Student: This site on a virulence factor domain-containing protein from Pseudomonadota mixes aromatic and methionine side chains with acids and bases. How does a nanobody cover the greasy parts while accommodating the charges?

The target sequence is: MAALTIVSWRGIPAQVIVKQGRKSAKVLLSPRFQHAIDRAAMRAGKGGSEAYMADWQRGAPRECGDDLQAEAEAEAARIEARFDDEALKRLVRQKGLACPA

The starting nanobody is: QWQLVESGGGLVQAGGSLRLSCTASGFTLRNYEVGWYRQTAGNEREWVALIMIAGATGYADSVKGRFTISRDNAKNTVYLQMNSLKPEDTAVYYCTALIKDKDGNPYLYWGQGTPVTVSS

Structure prediction before any mutation:
């Protein structure tokens, strides 16, 4: 079985990694995600390299199928659909943080 | 193989200007956040400036308004324009690229450094 991880800056996804043993596949999300990360980081005052680096995080690994590239692409497509432009704008306004209640 | 090569350092009088260059080979700089650090003798390396993938920039308070980071993707090069230099800016300046390893963990890839001396 392979394991899938989403790499994010705070609540904004950036890439999907799928690993099985020594094999891996990585898929970067479309540029609008990195643009949102840039804007969120500047709003948060995280322009310094160390502060910015500290907020990169990996989600909990999830079991997935053995076709590593296909699994990574499928998850990337789900993330692209889930995070439309308005969702990213909200995350930027919230400095990349998941919306607190 | 991957290299970051800094150039443009040297001796300059206080109030003067220098432009540092950081040229990458083996990879495309526009795909990474690129920064400048500096280190004075006997001290830790200190962050100076950052240019993000989408072009946003940040600066340490000590250089804000005097230093400008920019990127020329056609030359695979990042610049640090340093104006109104002060003796306290004397340091070895290092270019960095923020890399994510195979597990997604961030780390800095470092150039060799270029020395800058600002005399009074």
């Amino acid at each position: 079985m392979a394991a899938l991880t989403i790499v994010s800056w705070r609540g904004i996804p950036a890439q999907v990694i799928v690993k099985q043993g020594r094999k891996s596949a990585k898929v970067l999300l479309s540029p609008r995600f990195q643009h949102a990360i840039d804007r969120a980081a500047m709003r948060a005052g995280k322009g310094g390299s160390e502060a910015y680096m500290a907020d990169w995080q990996r989600g909990a690994p999830r079991e997935c199928g053995d076709d590593l590239q296909a699994e990574a692409e499928a998850e990337a497509a789900r993330i692209e659909a889930r995070f439309d432009d308005e969702a990213l704008k909200r995350l930027v306004r919230q400095k990349g943080l998941a919306c607190p209640a | 193989q991957w290299q970051l090569v800094e150039s443009g350092g040297g001796l300059v009088q206080a109030g003067g200007s220098l432009r540092l260059s950081c040229t990458a080979s083996g990879f495309t700089l526009r795909n990474y956040e690129v920064g400048w650090y500096r280190q004075t003798a006997g001290n830790e390396r200190e962050w100076v400036a950052l240019i993000m993938i989408a072009g946003a920039t940040g600066y340490a308070d000590s250089v804000k308004g005097r230093f400008t980071i920019s990127r020329d993707n056609a030359k695979n090069t990042v610049y640090l324009q340093m104006n109104s230099l002060k003796p306290e800016d004397t340091a070895v300046y290092y270019c960095t690229a923020l890399i994510k390893d195979k597990d997604g963990n961030p780390y800095l890839y470092w150039g060799q450094g270029t020395p800058v001396t600002v005399s009074s």

Tutor: The structures and outcomes we have to go on are all computed, with nothing measured in a lab. Numbering runs sequentially along each chain, without an antibody scheme. Initially, the binder's CDR2 lies against the target helix carrying D38, while CDR3 covers target Y52, M53 and W56. Each candidate makes replacements in the parent sequence, the best binder so far.

Student: What happens with L50D and K100T? Binder L50 grazes target G47 and S49, and K100 rests on target W56.

Tutor: The pair is predicted to destabilize the complex severely, leaving no reliable pose. Putting a charge in place of leucine may be costly, but the two effects cannot be separated.

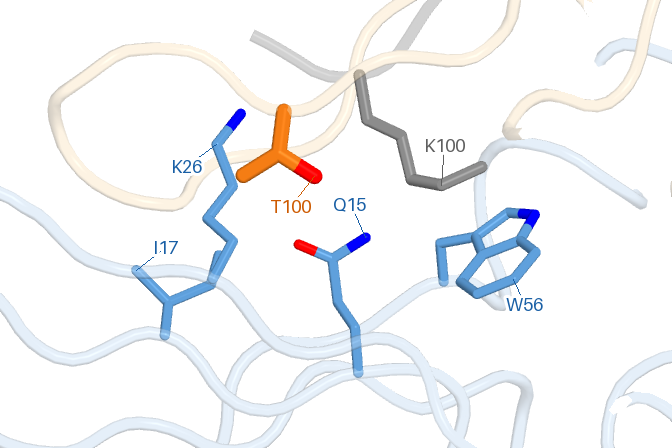
K100T near target Q15, I17, K26 and W56, with the old side chain gray, the new one orange and target residues blue. Each close-up shows one of several predicted models, with close polar atoms joined by dashes; the text goes by what most predictions agree on, which may be fewer bonds.

Student: And E33I with M52R? E33 hydrogen-bonds to target Q34 and Y52 and sits near target D38, while M52 lies against target D38, A41, M42 and Y52.

Tutor: This candidate is far less likely to bind, by the model, and has no dependable placement. Arginine may be a poor fit for methionine's largely nonpolar niche, despite the nearby acid.

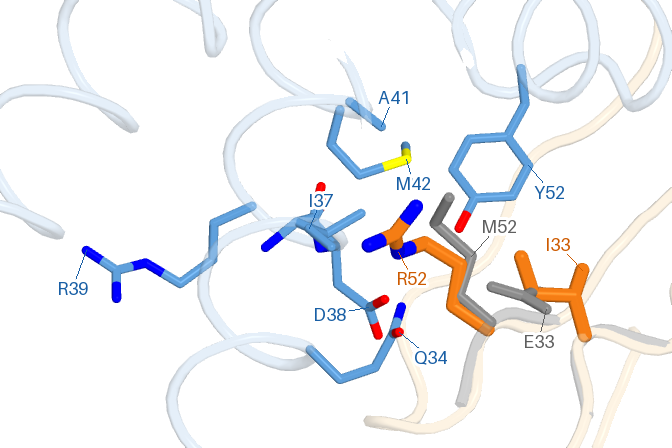
M52R and E33I overlaid on the parent pose, near target D38, A41, M42 and Y52.

Student: What about E33F and M52H, at those same contacts?

Tutor: They are expected to reduce affinity sharply, and no clear pose emerges. Two rigid rings may crowd the space beside target Y52.

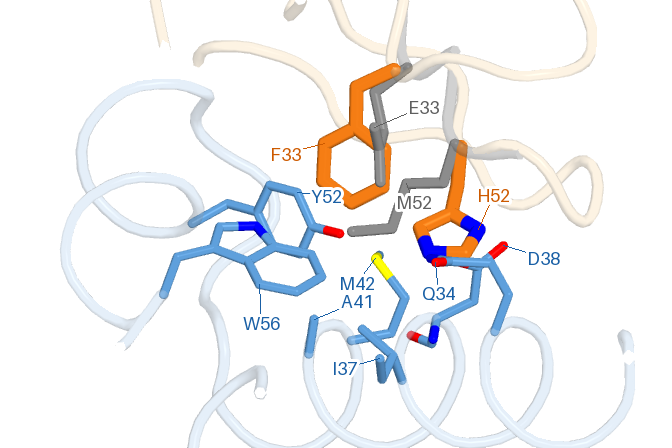
M52H and E33F overlaid on the parent pose, near target Q34, D38, M42 and Y52.

Student: How do K100I and K102D fare? K100 touches target W56, and K102 sits near the like charge of target K19.

Tutor: They are predicted to improve binding, and both enter the parent sequence. I100 nestles against target V7, Q15 and W56, with a backbone hydrogen bond to target K26. D102 hydrogen-bonds to target S24 and forms a salt bridge with target K26. Both nonpolar packing and trading repulsion for attraction plausibly help.

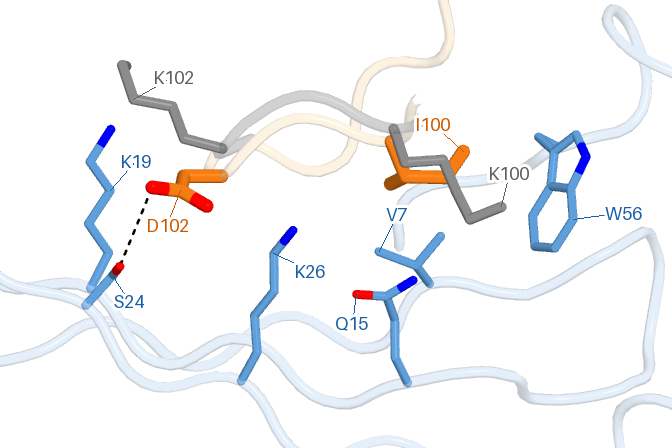
K100I and K102D with target V7, Q15, K19, S24, K26 and W56.

Student: Take L50P with L108D. L50 now contacts target G48, and L108 contacts target M53.

Tutor: This is predicted to impair binding. Both contacts persist, but binder M52 loses target A41. Proline may strain the backbone, and aspartate is probably a poor partner for methionine.

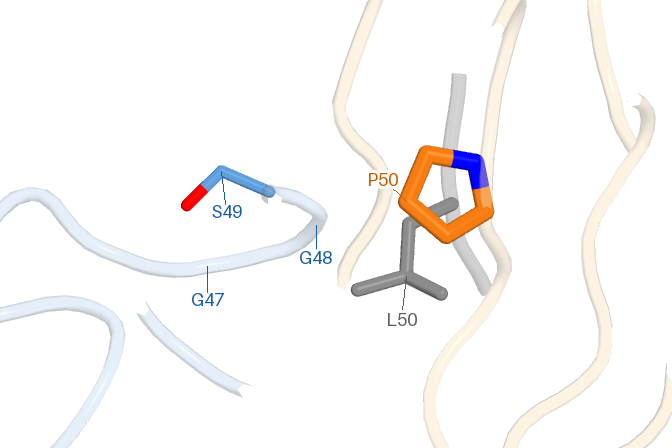
L50P beside target G47, G48 and S49.

Student: What of L98Q and G104E? L98 lies against target Y52, M53 and W56, while G104 skims target V7, I17 and R58.

Tutor: Together they are expected to reduce affinity greatly, with no trustworthy pose. A polar amide likely suits that hydrophobic patch poorly, though the glutamate may contribute.

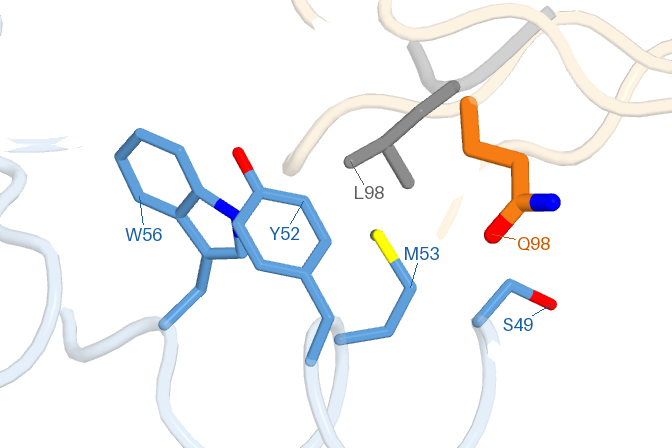
L98Q among target S49, Y52, M53 and W56.

Student: And P106A with L108V? P106 lightly touches target M53 and W56, and L108 rests on target M53.

Tutor: By the model, the candidate is less likely to bind. V108 keeps target M53, but A106 only brushes target W56. Binder A54 gains target Q34, while binder A56 loses target M42 and binder L98 loses target Y52. Smaller side chains may let the interface shift.

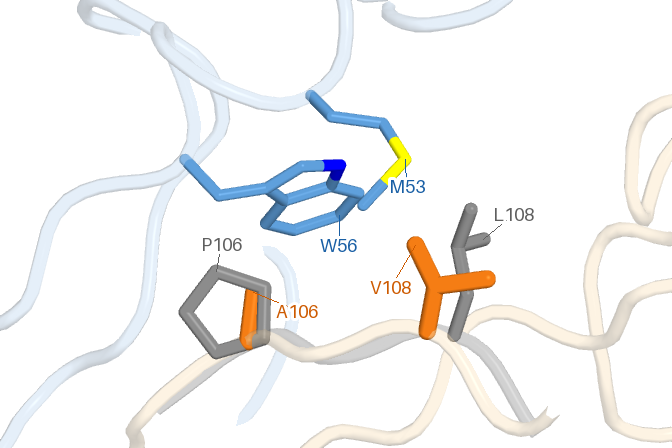
P106A and L108V beside target M53 and W56.

Student: Suppose P106M comes with E33Q. E33 still hydrogen-bonds to target Y52, close to target D38.

Tutor: That combination is predicted to destabilize the complex. Q33 touches target Y52 without the hydrogen bond, M106 leans on target W56, and binder A56 loses target M42. Removing the charge repulsion is apparently not enough in this pairing.

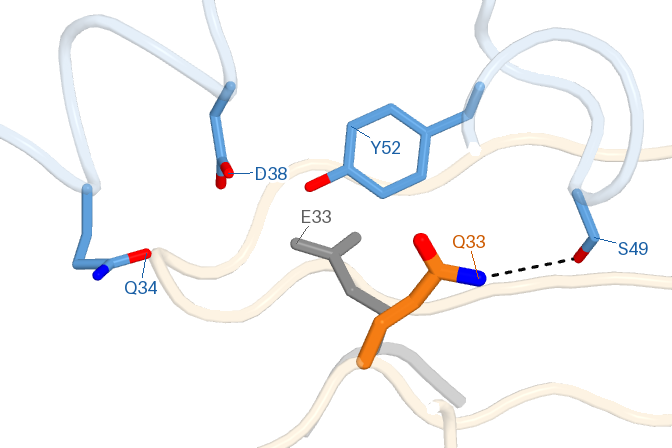
E33Q with target Q34, D38, S49 and Y52.

Student: What do A54T and T57F do? A54 contacts target H35 and D38, hydrogen-bonding to the latter through its backbone. T57 grazes target M42.

Tutor: They are expected to reduce affinity. T54 meets target Q34 and H35 but loses the backbone bond, and F57 finds no lasting partner. Contacts elsewhere with target A41, M42 and Y52 also go, suggesting that the added bulk displaces CDR2.

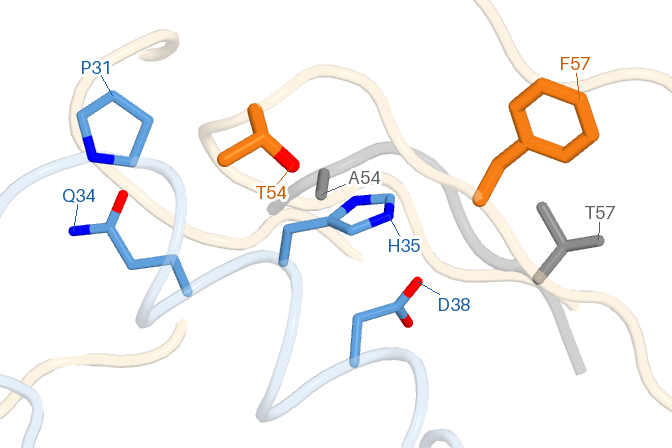
A54T and T57F with target P31, Q34, H35 and D38.

Student: And A54N with M52I, where M52 currently touches target D38, A41 and Y52?

Tutor: These are predicted to impair binding severely, and the nanobody has no reliable position. Reshaping two close neighbours of target D38 may spoil the fit against its helix.

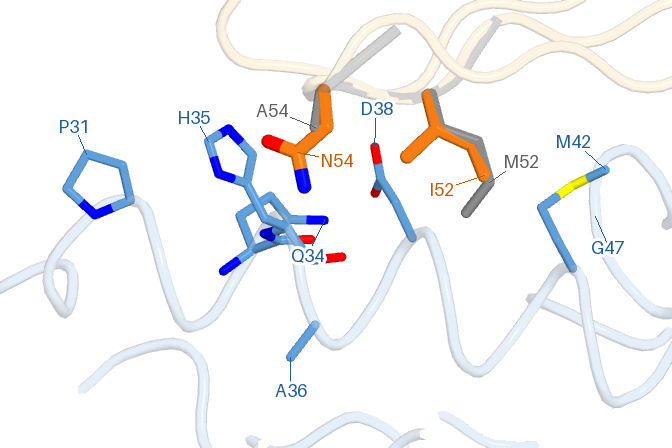
M52I and A54N overlaid on the parent pose, near target Q34, H35, D38 and M42.

Student: How about A54Q and T57I, again beside target H35, D38 and M42?

Tutor: The model makes this candidate less likely to bind. Q54 keeps alanine's contacts and adds target Q34, while I57 still grazes target M42. The contacts do not explain the decline.

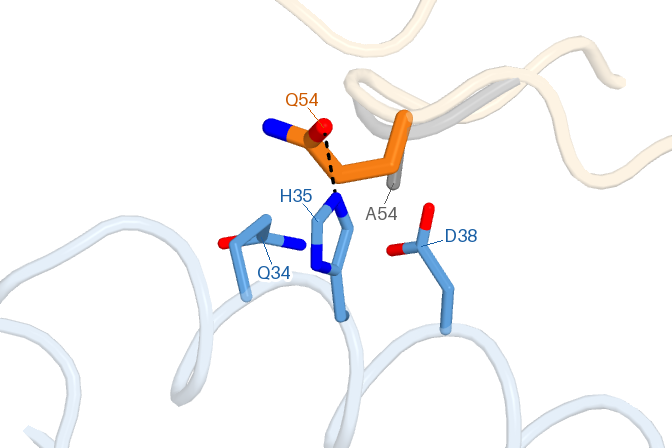
A54Q beside target Q34, H35 and D38.

Student: What follows from I53E and G104K? I53 rests on target Q34, and G104 skims target V7, I17 and R58.

Tutor: They are predicted to destabilize the complex greatly, with no credible pose. Each may bring like charges together, glutamate near target D38 and lysine near target R58.

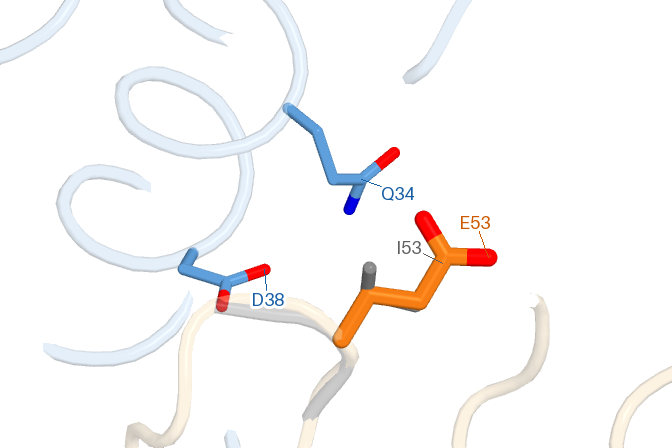
I53E overlaid on the parent pose, near target Q34 and D38.

Student: And G104I at that same spot, with L108H changing the leucine on target M53?

Tutor: Binding becomes far less likely, by the model, and no pose is dependable. Histidine may cover methionine poorly, or isoleucine may disturb the loop, but neither is tested alone.

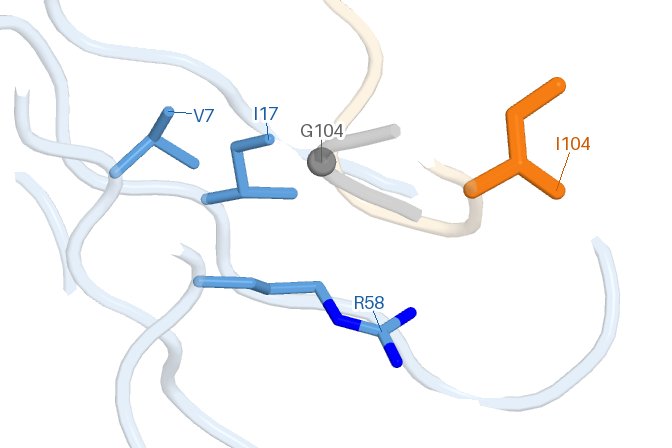
G104I overlaid on the parent pose, near target V7, I17 and R58.

Student: Consider Y32K and E33A. Y32 has no consistent target contact, and E33 hydrogen-bonds to target Y52 beside target D38.

Tutor: This pair is expected to enhance affinity greatly, and joins the parent sequence. A33 sits against target Y52, while K32 has no regular partner. Binder L50 gains target Y52, and binder I53 gains target I37 and a backbone bond to target D38, although binder I100 loses target W56. Removing the acid and shrinking the side chain may let CDR2 settle closer, which glutamine might not allow. K32 could also contribute.

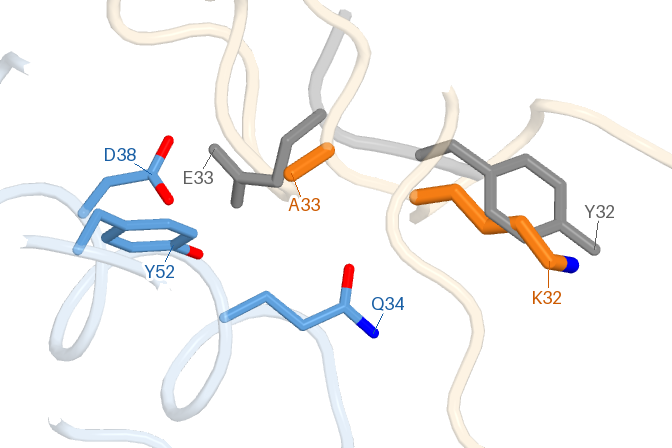
E33A and Y32K with target Q34, D38 and Y52.

Student: What about M52F and Y107E? M52 contacts target D38, A41, M42 and Y52, and Y107 just reaches target M53.

Tutor: They are predicted to impair binding heavily. F52 keeps those contacts and adds target G47, and E107 still brushes target M53. However, binder I53 loses its new contacts and binder N31 loses target L28. The ring may wedge the surfaces apart, though the new acid could matter too.

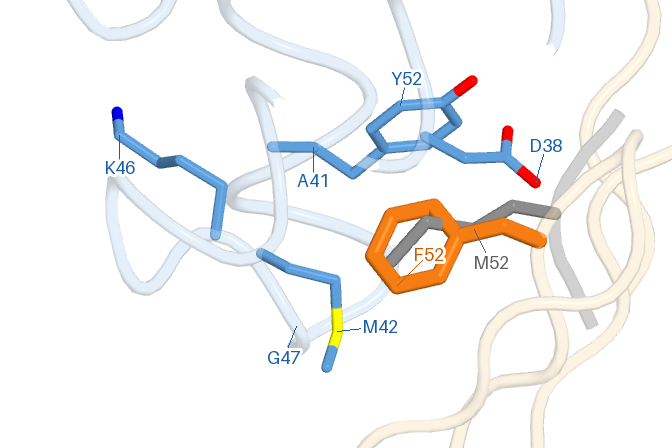
M52F among target D38, A41, M42, G47 and Y52.

Student: And A56K with L98I? A56 touches target D38 and M42, with a backbone bond to that aspartate. L98 covers target Y52, M53 and W56.

Tutor: These are predicted to stabilize the complex, so the parent sequence takes both. K56 retains alanine's contacts, and I98 keeps target Y52 and M53, while binder I100 regains target W56. Binder Y37 switches its hydrogen bond from target S49 to E50, and binder W47 gains one to target S49. Binder I53 loses target I37 and its bond to target D38. Lysine may complement that acid, though no salt bridge appears, and isoleucine preserves nonpolar cover.

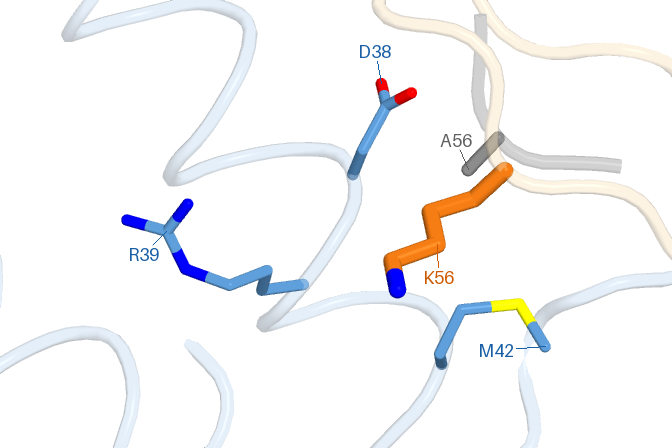
A56K beside target D38, R39 and M42.

Student: How do L50V and D102Y compare? L50 lies against target S49 and Y52, and D102 bonds to target S24 and K26.

Tutor: They are expected to reduce affinity sharply. V50 has no steady contact, and Y102 touches target S24 and K26 without the hydrogen bond or salt bridge. The framework's hydrogen bonds to target S49 and E50 also vanish. These losses probably outweigh the contacts CDR2 regains with target I37, D38 and M42.

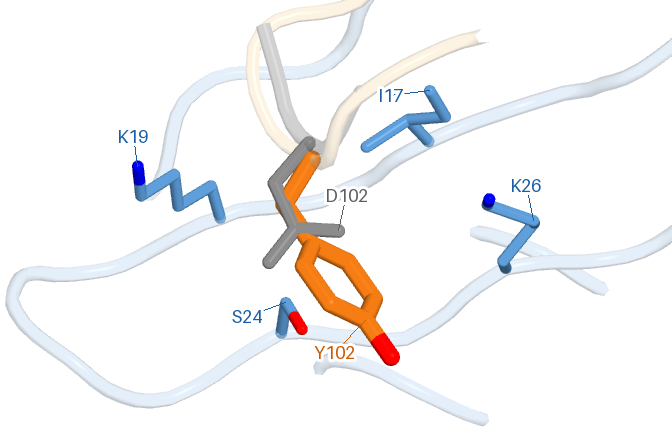
D102Y with target I17, K19, S24 and K26.

Student: What about M52I with D103V? M52 touches target D38, A41, G47 and Y52. D103 has a salt bridge to target K19 and a backbone bond to target R58.

Tutor: This candidate is less likely to bind, by the model. I52 keeps only target D38 and Y52. V103 retains the backbone bond but merely touches target K19, and binder D102 loses its bonds to target S24 and K26. Poorer filling and lost charge pairing may both matter, despite gains at binder I53 and I100.

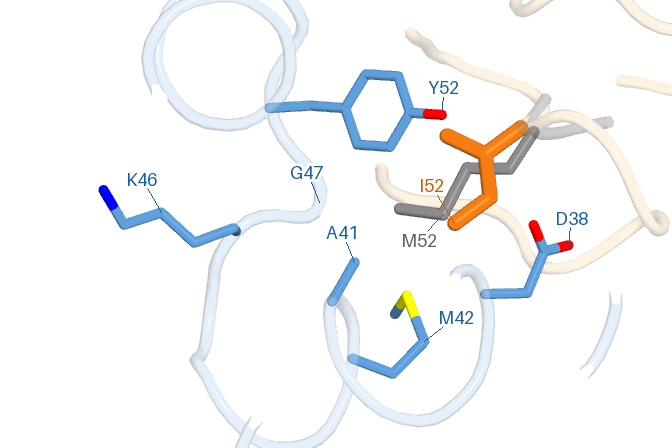
M52I among target D38, A41, M42, G47 and Y52.

Student: And G104V with P106I? G104 skims target V7, I17 and R58, while P106 rests on target M53 and W56.

Tutor: Predicted binding is essentially unchanged, so the parent sequence stays. V104 contacts target T5, I17 and R58, and the backbone bond to that arginine passes to it from binder D103. I106 keeps only target W56. Gains and losses may cancel, and glycine is apparently not essential at binder position 104.

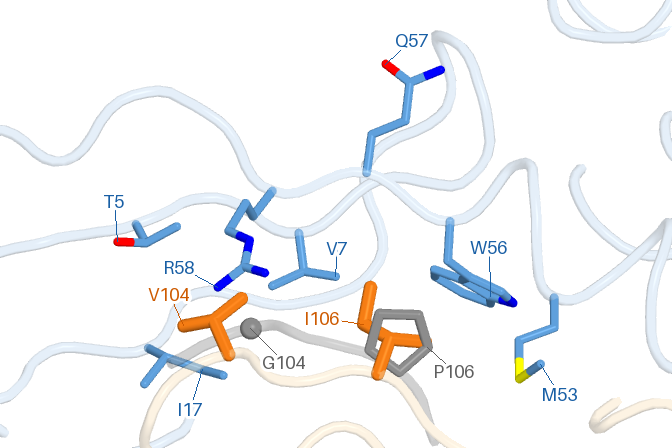
G104V and P106I with target T5, I17, M53, W56 and R58.

Student: Which candidate ranks highest overall?

Tutor: The one carrying Y32K, E33A, A56K, L98I, K100I and K102D. It has a confidently modelled interface, and its replacements together are expected to enhance affinity greatly over the start.

Its sequence is: QWQLVESGGGLVQAGGSLRLSCTASGFTLRNKAVGWYRQTAGNEREWVALIMIAGKTGYADSVKGRFTISRDNAKNTVYLQMNSLKPEDTAVYYCTAIIIDDDGNPYLYWGQGTPVTVSS

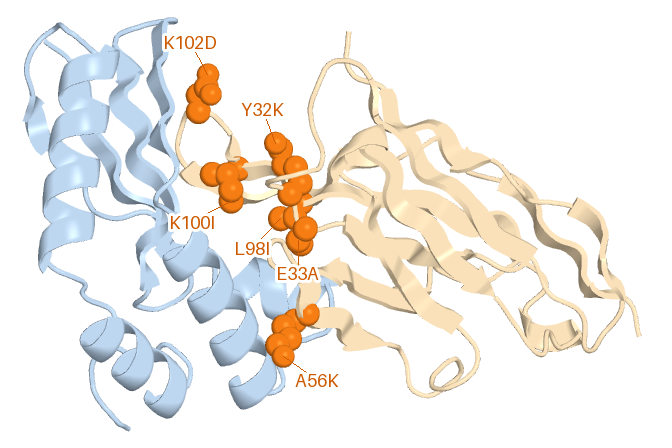
The final complex, with the target pale blue, the binder pale orange and side chains that differ from the start as orange spheres.

Student: So what does this target want from a binder?

Tutor: The predictions favor nonpolar cover for target Y52, M53 and W56, supplied by binder I98, I100, P106 and L108. Beside that patch, they favor acids at binder positions 102 and 103, paired with target K26 and K19.

Around target D38, they favor a small, neutral residue at binder position 33, a flexible methionine at 52 and alanine at 54, with the backbone of binder residues 54 to 56 providing hydrogen bonds and lysine fitting at 56. Binder L50 and framework Y37 and W47 complete the interface along target G47 to E50 and Y52.

They disfavor acids facing target D38, polar replacements on the hydrophobic patch, loss of the CDR3 salt bridges, and rings, branching or charge at binder position 52. Because the replacements all come in pairs, each preference for a single position remains an inference.